# Mutations in a minibinder designed against CetZ

The target was the tubulin-like CetZ C-terminal domain-containing protein from Archaeoglobaceae.

Target sequence: MKLLTIGAGKAANIVDVFAKRGAEVNKAKLFKCYTVSNELEELKKLRSVPQENRFYAVWKEDLPDLRSVINSIMSRYEIYEASLVVTDLTDDFSFFSSISLFDELERSMEEPKLCLALIPDLSNPEKIEKVRRGLRTLMKTYDFLFVFEKRNNYEDLIVDSFNTLSLVGEIDARKKTSGEVVVDTSDFLNSLDREGFTILGYSKRKISLFSRIFKSDAELRGERTKRMVDLLEESLSNLSARGDIDSAKKALIVFSGNPEEISMEGLFTCIKRVEKISGEMLVRYGDYPIPRSNFVSSVVLFSGIKKFTL

Starting binder sequence: MSDEDLKKNPEEFKELLKILKKIRGDDDDDDFSDEELEELLKLAIDALQNKGGVFTFEEALKFEKAAK

The predicted pose of the binder on its target:
């Protein structure tokens, strides 16, 4: 999935991480990265967003006029399958920009408008109500809303999870897979819900040559379902934000990496594990096998959550 | 935009001076010719009038360097 990726204000740092570490297919980046800020120093410290994709905006208050940003982007005649606006609810320019950008994107493209909202680590109750209002506004504005708390390693969680999600259903001639591909780009979007927000978890494990030396191939295959379930549990233990996943309408499970670590038996066991969270949840699944890779990773995503447990 | 348009719109001229001061950094000595300063002012006017106060990163860096 090719994403028009725009970061406003303090959220520009996340888009810079996408520009550096974003997934590629056929030597093409899936995240087309742009930034706008009212602080020139925020733009100067970026390392990976192309300089021609950085915009400075004089801003006083209220909604900034960002028509020229979107006009500049659209003049490059690239085709996107969705847009992703990254906003930081601790930064008023970032929040107001996310509203202005939606208005311009809605006029300029038909594809889905995704929002990734950064929220503070909410141990302070005074900030909770402002954050809740901001998130409700974004849920009413964007087609789909993702929520991430700014805690340790949240940048890695964002980029690693979105890399995995953006690769689902992509075809790369250099990385021709021999496994079965069940999930495509429409399956990712169909796992999202318009009326609620989305949270997700990610985990990755390297395949240790040392641990494989002491086990036979039959032992390794016999333990694969357990390894897949353990990886899923790790993803579930490190969700992007606090939210009532019991109330989620939909879920998506994706496994990616070495085909020897991904089995249909393990995948069905993981589906049953997620279904037990709520009997009404629609669970989708997929894989993205990468032959001869030295890792396996799991994304678990919950959408249609309406209540913040903040 | 012509010099005559600038003179007819003193409110816009005040806004341009605010932009130059906001972008301007105190640093290098680099002299700008009168022609270069005029070009920078025209870019600033265009951004205010037609682009909602938005500059490219390259433009913003030039303004920062010119503002002493």

Nothing was measured in the laboratory: all structures and outcomes here were computed.

1. The first binder mutant was p.Lys22Arg/p.Lys51Arg/p.Phe57Tyr/p.Glu64Asp. Lys22 grazed target Tyr56 and Trp59, Lys51 hydrogen-bonded to target Ser68, and Phe57 lay against target Leu40, Leu43, Lys44, Gln51 and Arg54. Glu64 paired with target Lys44 but sat near target Glu41. Predicted binding was improved, making this the best design so far. Arg51 and Tyr57 kept their predecessors' contacts, while Arg22 made no steady one. The shorter Asp64 kept the salt bridge without approaching Glu41, perhaps easing repulsion.

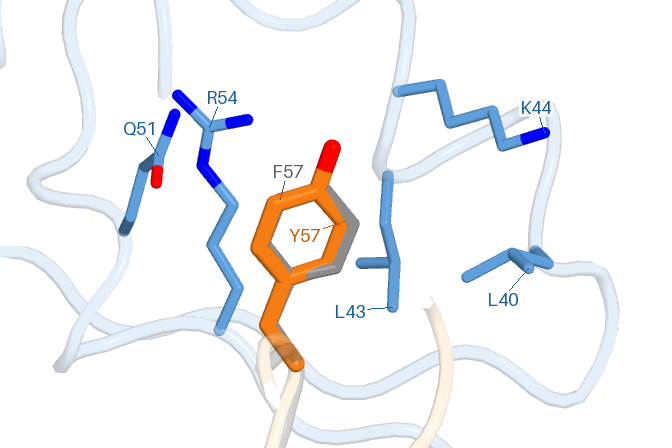
The p.Phe57Tyr site, with the old side chain gray, the new one orange, and target Leu40, Leu43, Lys44, Gln51 and Arg54 blue. Dashes in these pictures mark polar contacts in a single prediction; the text follows the consensus of the predictions, so the two can differ.

2. In p.Lys18Glu/p.Gly52Thr/p.Gly53Phe/p.Phe55Tyr, Lys18 had no steady target contact, and Gly52 brushed target Val58 and Asp65. Gly53 and Phe55 made backbone hydrogen bonds to target Val58 and Tyr56, respectively, with Phe55 also packing against Tyr56. The modelled interaction got much weaker. Both bonds survived and Thr52 reached target Pro64 and Asp65, but Tyr55 shifted onto Val58 and binder Arg51 lost target Ser68. Replacing flexible glycines may have distorted the loop.

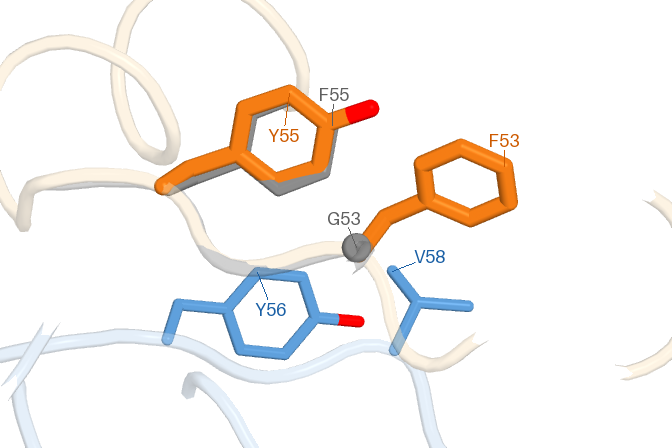
The p.Phe55Tyr and p.Gly53Phe sites with target Tyr56 and Val58.

3. Mutant p.Lys18Leu/p.Arg51Asn/p.Phe55Tyr/p.Leu61Val altered noncontacting Lys18, Arg51 at target Ser68, Phe55 at target Tyr56, and Leu61 against target Lys44. It was predicted to be severely damaging. No reliable binding arrangement emerged, so its contacts were unknown. The shorter Asn51 or the added hydroxyl of Tyr55 might have fitted poorly.

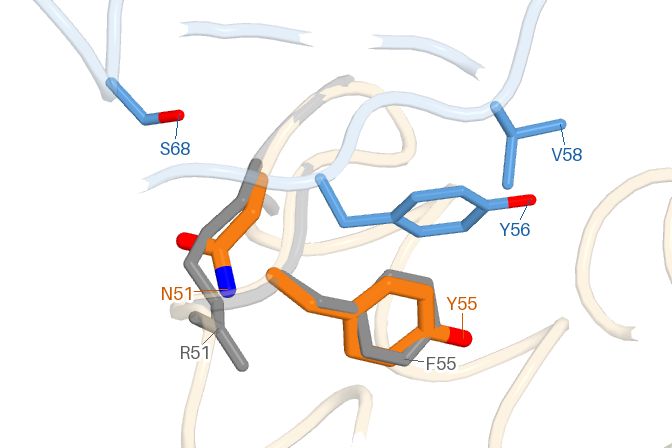
The p.Phe55Tyr and p.Arg51Asn sites with target Tyr56, Val58 and Ser68.

4. Mutant p.Gly52Arg/p.Gly53Val/p.Phe55Tyr/p.Lys68Asp changed both loop glycines near target Val58, the strand residue on target Tyr56, and the binder's terminal lysine, which had no steady contact. Predicted binding was greatly reduced, and the complex became uncertain. Branched valine cannot easily adopt many of glycine's backbone conformations, a possible problem at the entrance to the strand.

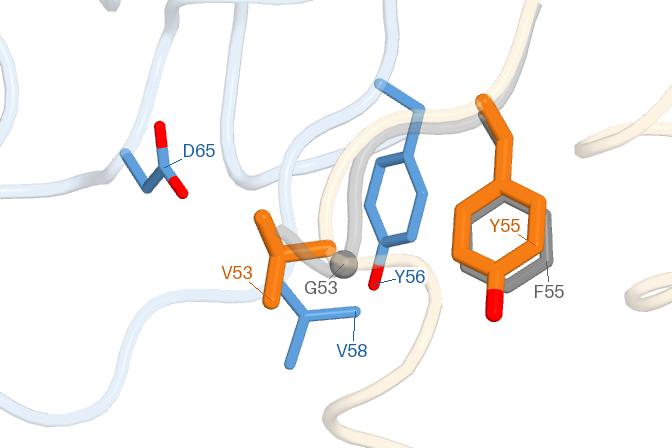
The p.Gly53Val and p.Phe55Tyr sites with target Tyr56, Val58 and Asp65.

5. Next came p.Glu15Asp/p.Gly52Pro/p.Gly53Ser/p.Phe55Leu. Glu15 then had no steady partner, while the others lay along target Tyr56, Val58 and Asp65. These mutations were predicted to weaken binding sharply, leaving no dependable model of the complex. Proline probably constrained the loop, and leucine lacked the flat ring that had rested on Tyr56.

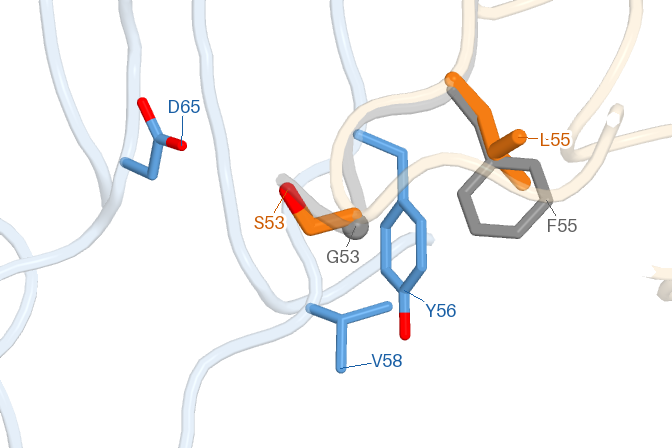
The p.Gly53Ser and p.Phe55Leu sites with target Tyr56, Val58 and Asp65.

6. In p.Phe55Asn/p.Tyr57Arg/p.Ala60Ser/p.Asp64Lys, the original residues collectively covered target Tyr56 and the patch around target Leu40, with Asp64 bridging to target Lys44. The modelled interaction got far weaker, and the binder could not be placed confidently. Polar replacements presumably removed hydrophobic packing, while Arg57 and Lys64 would have brought positive charge toward Lys44.

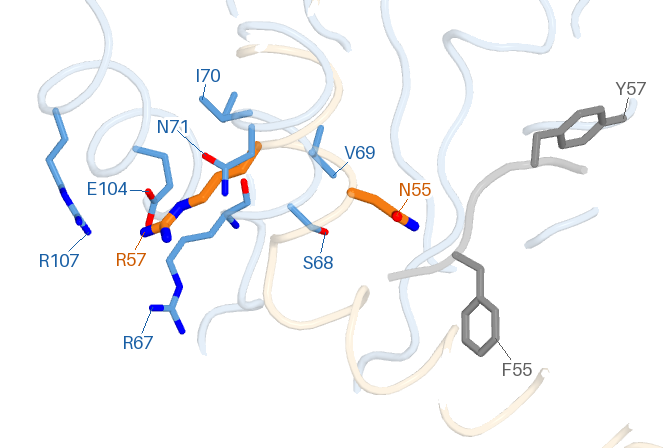
The p.Tyr57Arg and p.Phe55Asn sites, overlaid on the earlier design's pose, with target residues including Arg67, Ser68 and Val69.

7. Of the residues changed in p.Asp34Glu/p.Leu43Ile/p.Leu61Glu/p.Phe63Ile, only Leu61 steadily touched the target, at Lys44. The combination was predicted to be advantageous and became the best design so far. None of the new side chains made a steady target contact, but binder Arg22 gained a salt bridge to target Glu39. The benefit may have come indirectly, through repositioning of the binder's helices.

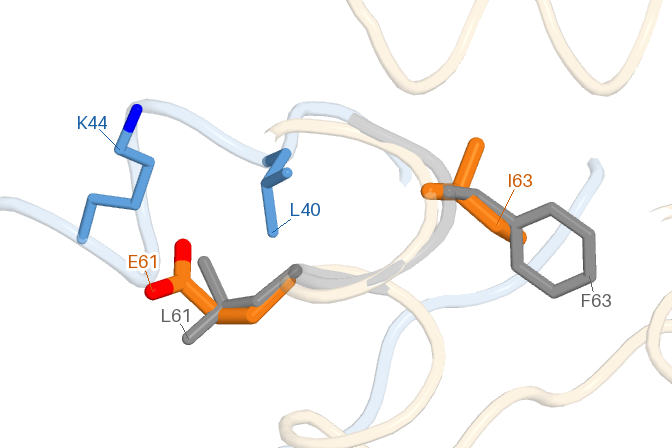
The p.Leu61Glu and p.Phe63Ile sites with target Leu40 and Lys44.

8. Mutant p.Leu16Val/p.Arg24Lys/p.Asp27Lys/p.Asp28Ser changed residues in the binder's second helix and following loop, none in steady contact with the target. Predicted binding was reduced. The replacements also stayed clear, yet binder Arg22 lost target Glu39, and binder Phe55 lost the packing it had by then on target Val58. Altered helix packing or loop charge might have spread to the interface.

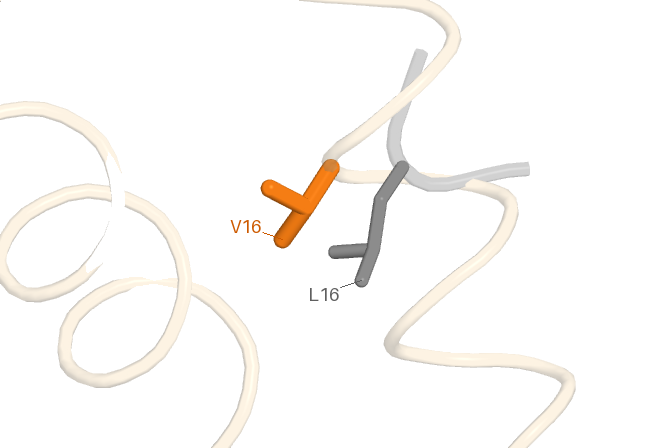
The p.Leu16Val site, with no target residue close enough to draw.

9. In p.Arg22Phe/p.Phe55Met/p.Ala60Leu/p.Glu61Ile, Arg22 had paired with target Glu39, Phe55 had rested on target Tyr56 and Val58, and Ala60 on target Leu40 and Tyr56. Glu61 had no steady partner. A large loss of binding was predicted, with no trustworthy placement. Phenylalanine could not preserve the salt bridge, and leucine may have overfilled alanine's space.

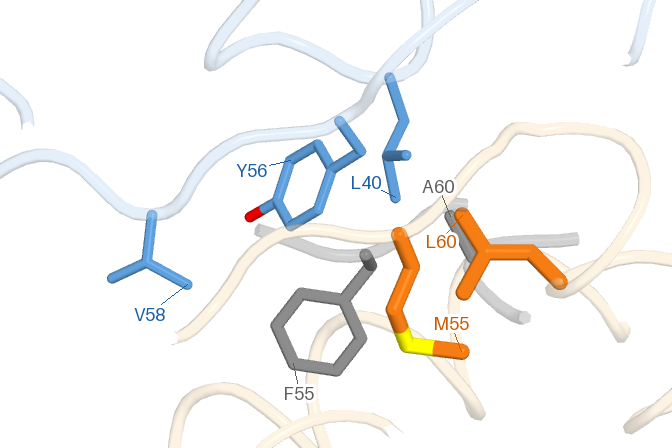
The p.Phe55Met and p.Ala60Leu sites with target Leu40, Tyr56 and Val58.

10. Mutant p.Arg22His/p.Ala60Gln/p.Glu61Arg/p.Asp64Val replaced the partners of target Glu39 and Lys44, the alanine against target Leu40 and Tyr56, and noncontacting Glu61. It was predicted to be very damaging, and the binder's position was unresolved. Loss of charge pairing and crowding at position 60 were plausible causes.

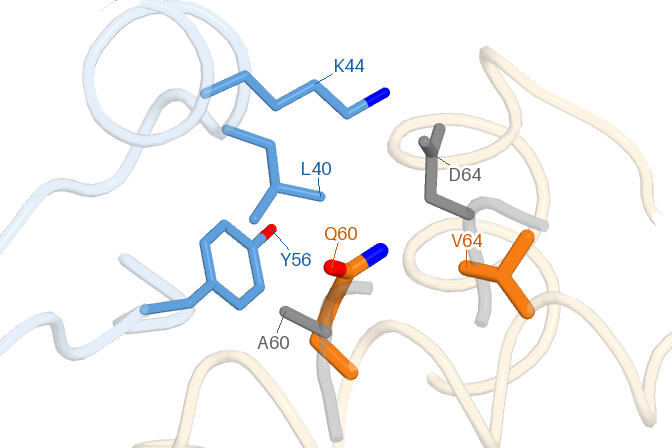
The p.Ala60Gln and p.Asp64Val sites with target Leu40, Lys44 and Tyr56.

11. Mutant p.Arg22Asn/p.Val54Met/p.Phe55Tyr/p.Tyr57Lys altered the partner of target Glu39, the valine against target Phe55 and Val69, and the binder's rings at target Tyr56 and Leu40. Predicted binding fell steeply, without a credible complex. Lys57 would have put a flexible, positive chain near target Lys44 and Arg54, probably a poor substitute for a ring.

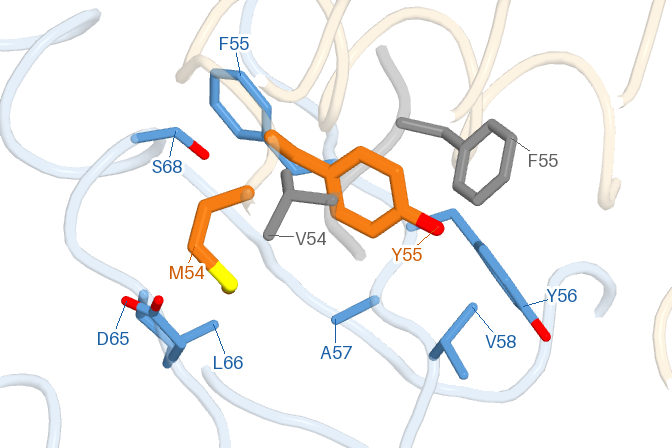
The p.Val54Met and p.Phe55Tyr sites, overlaid on the earlier design's pose, with target residues including Phe55, Tyr56 and Val58.

12. In p.Glu15Arg/p.Arg22Gln/p.Arg51Gln/p.Phe55Trp, Glu15 by now paired with target Lys60, Arg22 with target Glu39 and Arg51 with target Ser68, while Phe55 lay on target Tyr56 and Val58. The modelled interaction weakened greatly, and its geometry was uncertain. Arg15 may have repelled Lys60, neutral Gln22 could not form a salt bridge, and tryptophan was possibly too bulky.

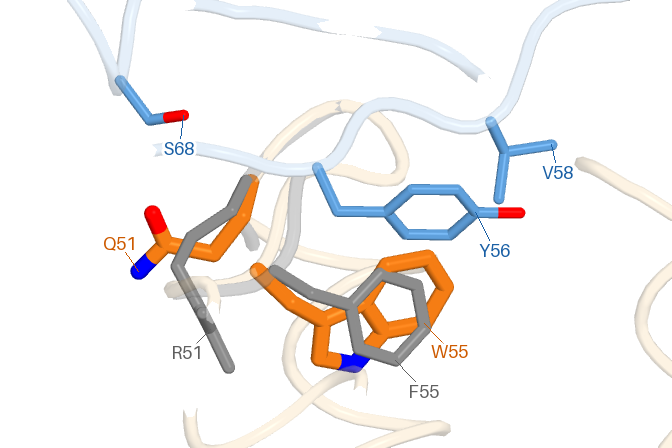
The p.Phe55Trp and p.Arg51Gln sites with target Tyr56, Val58 and Ser68.

13. Mutant p.Ile19Met/p.Ile23Thr/p.Gly53Asn/p.Phe55Tyr changed Ile19, which grazed target Val58, Ile23, which packed against target Tyr56, and the glycine and phenylalanine bonded to that target strand. Predicted binding was much reduced, with no convincing arrangement. Threonine offered less hydrophobic surface, though the recurring Tyr55 or the loss of glycine could equally have been responsible.

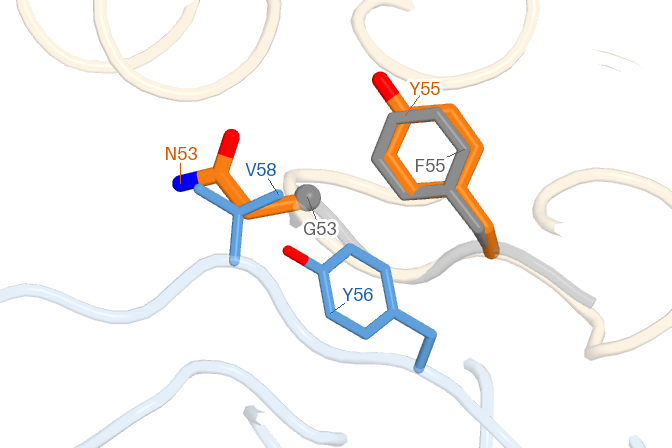
The p.Phe55Tyr and p.Gly53Asn sites with target Tyr56 and Val58.

14. In p.Ile19Glu/p.Ile23Phe/p.Val54Phe/p.Tyr57Phe, the isoleucines had lain by target Val58 and Tyr56, Val54 on target Phe55 and Val69, and Tyr57 on the target's Leu40 patch. The set was predicted to weaken binding severely, and no reliable complex formed. Phe57 had fitted the starting design, so the charge at 19 or the bulk at 23 and 54 seemed likelier causes.

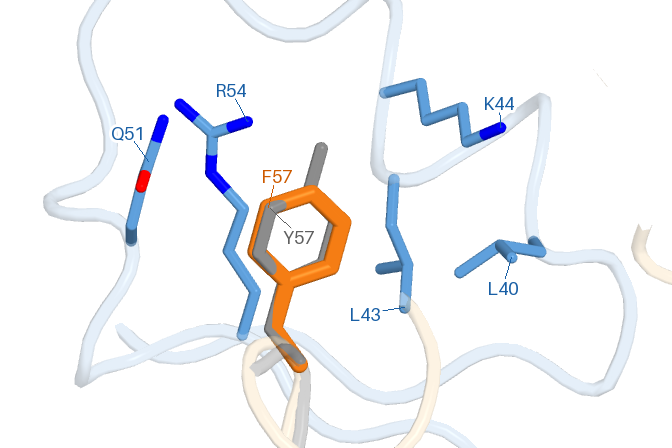
The p.Tyr57Phe site with target Leu40, Leu43, Lys44, Gln51 and Arg54.

15. Mutant p.Ile23Met/p.Phe55Leu/p.Glu61Arg/p.Asp64Asn changed Ile23 and Phe55, both against target Tyr56, noncontacting Glu61, and Asp64, paired with target Lys44. The modelled interaction got much weaker. Met23 lost contact, Leu55 kept only its backbone bond, and Asn64 touched target Leu40 without a salt bridge. Binder Arg22 also lost target Glu39, and binder Ala60 left Leu40. Minor gains, such as binder Val54 reaching target Ala57, apparently could not offset the lost packing and charge pairs.

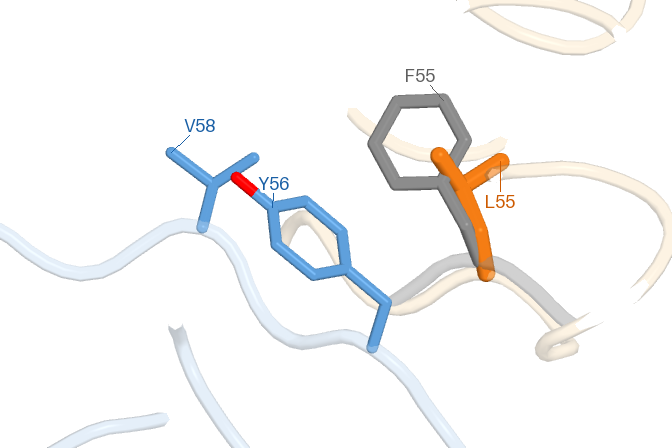
The p.Phe55Leu site with target Tyr56 and Val58.

16. In p.Glu15Arg/p.Ile23Phe/p.Glu61Tyr/p.Asp64Pro, Glu15 and Asp64 had paired with target Lys60 and Lys44, Ile23 had touched target Tyr56, and Glu61 had no steady contact. The mutations were predicted to be highly damaging, leaving the binder's placement in doubt. The target's lysines would have lost their acidic partners, and proline may have disrupted the binder's last helix.

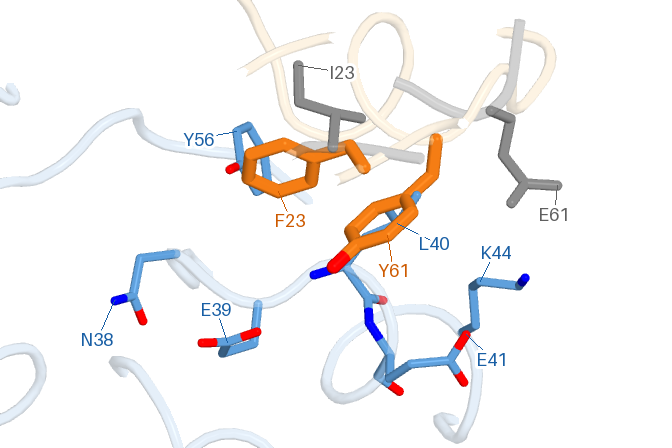
The p.Ile23Phe and p.Glu61Tyr sites, overlaid on the earlier design's pose, with target residues including Glu39, Leu40, Lys44 and Tyr56.

The best design overall was mutant 7, which retained the mutations of mutant 1. Its interface was modelled confidently, and its predicted binding was far stronger than the starting design's.

Final binder sequence: MSDEDLKKNPEEFKELLKILKRIRGDDDDDDFSEEELEELLKIAIDALQNRGGVFTYEEAEKIDKAAK

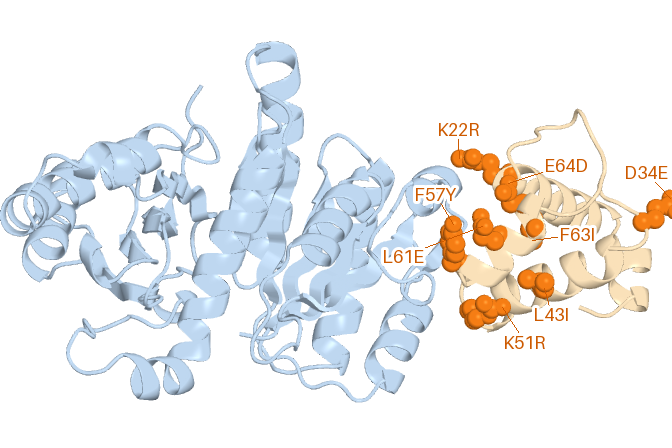
The final complex, with the target pale blue, the binder pale orange, and side chains that differ from the start as orange spheres.

Because mutations always came in groups, each position's preference remained an inference. The predictions favored a short binder strand paired with the target's backbone at Tyr56 and Val58, with glycines at 52 and 53, a compact valine at 54 and phenylalanine at 55. Every mutant that replaced binder Phe55 or Gly53 was predicted to bind far more weakly.

Around that strand, they favored an aromatic ring at binder position 57 against target Leu40, Leu43 and Lys44, a small alanine at 60, and isoleucine at 23 against target Tyr56. Binder Glu15, Arg22 and Asp64 complemented target Lys60, Glu39 and Lys44, respectively, while a long, basic residue at 51 reached target Ser68. The predictions argued against adding bulk at snug positions, replacing the rings with polar chains, neutralizing or reversing paired charges, and assuming that residues outside the interface could be changed freely.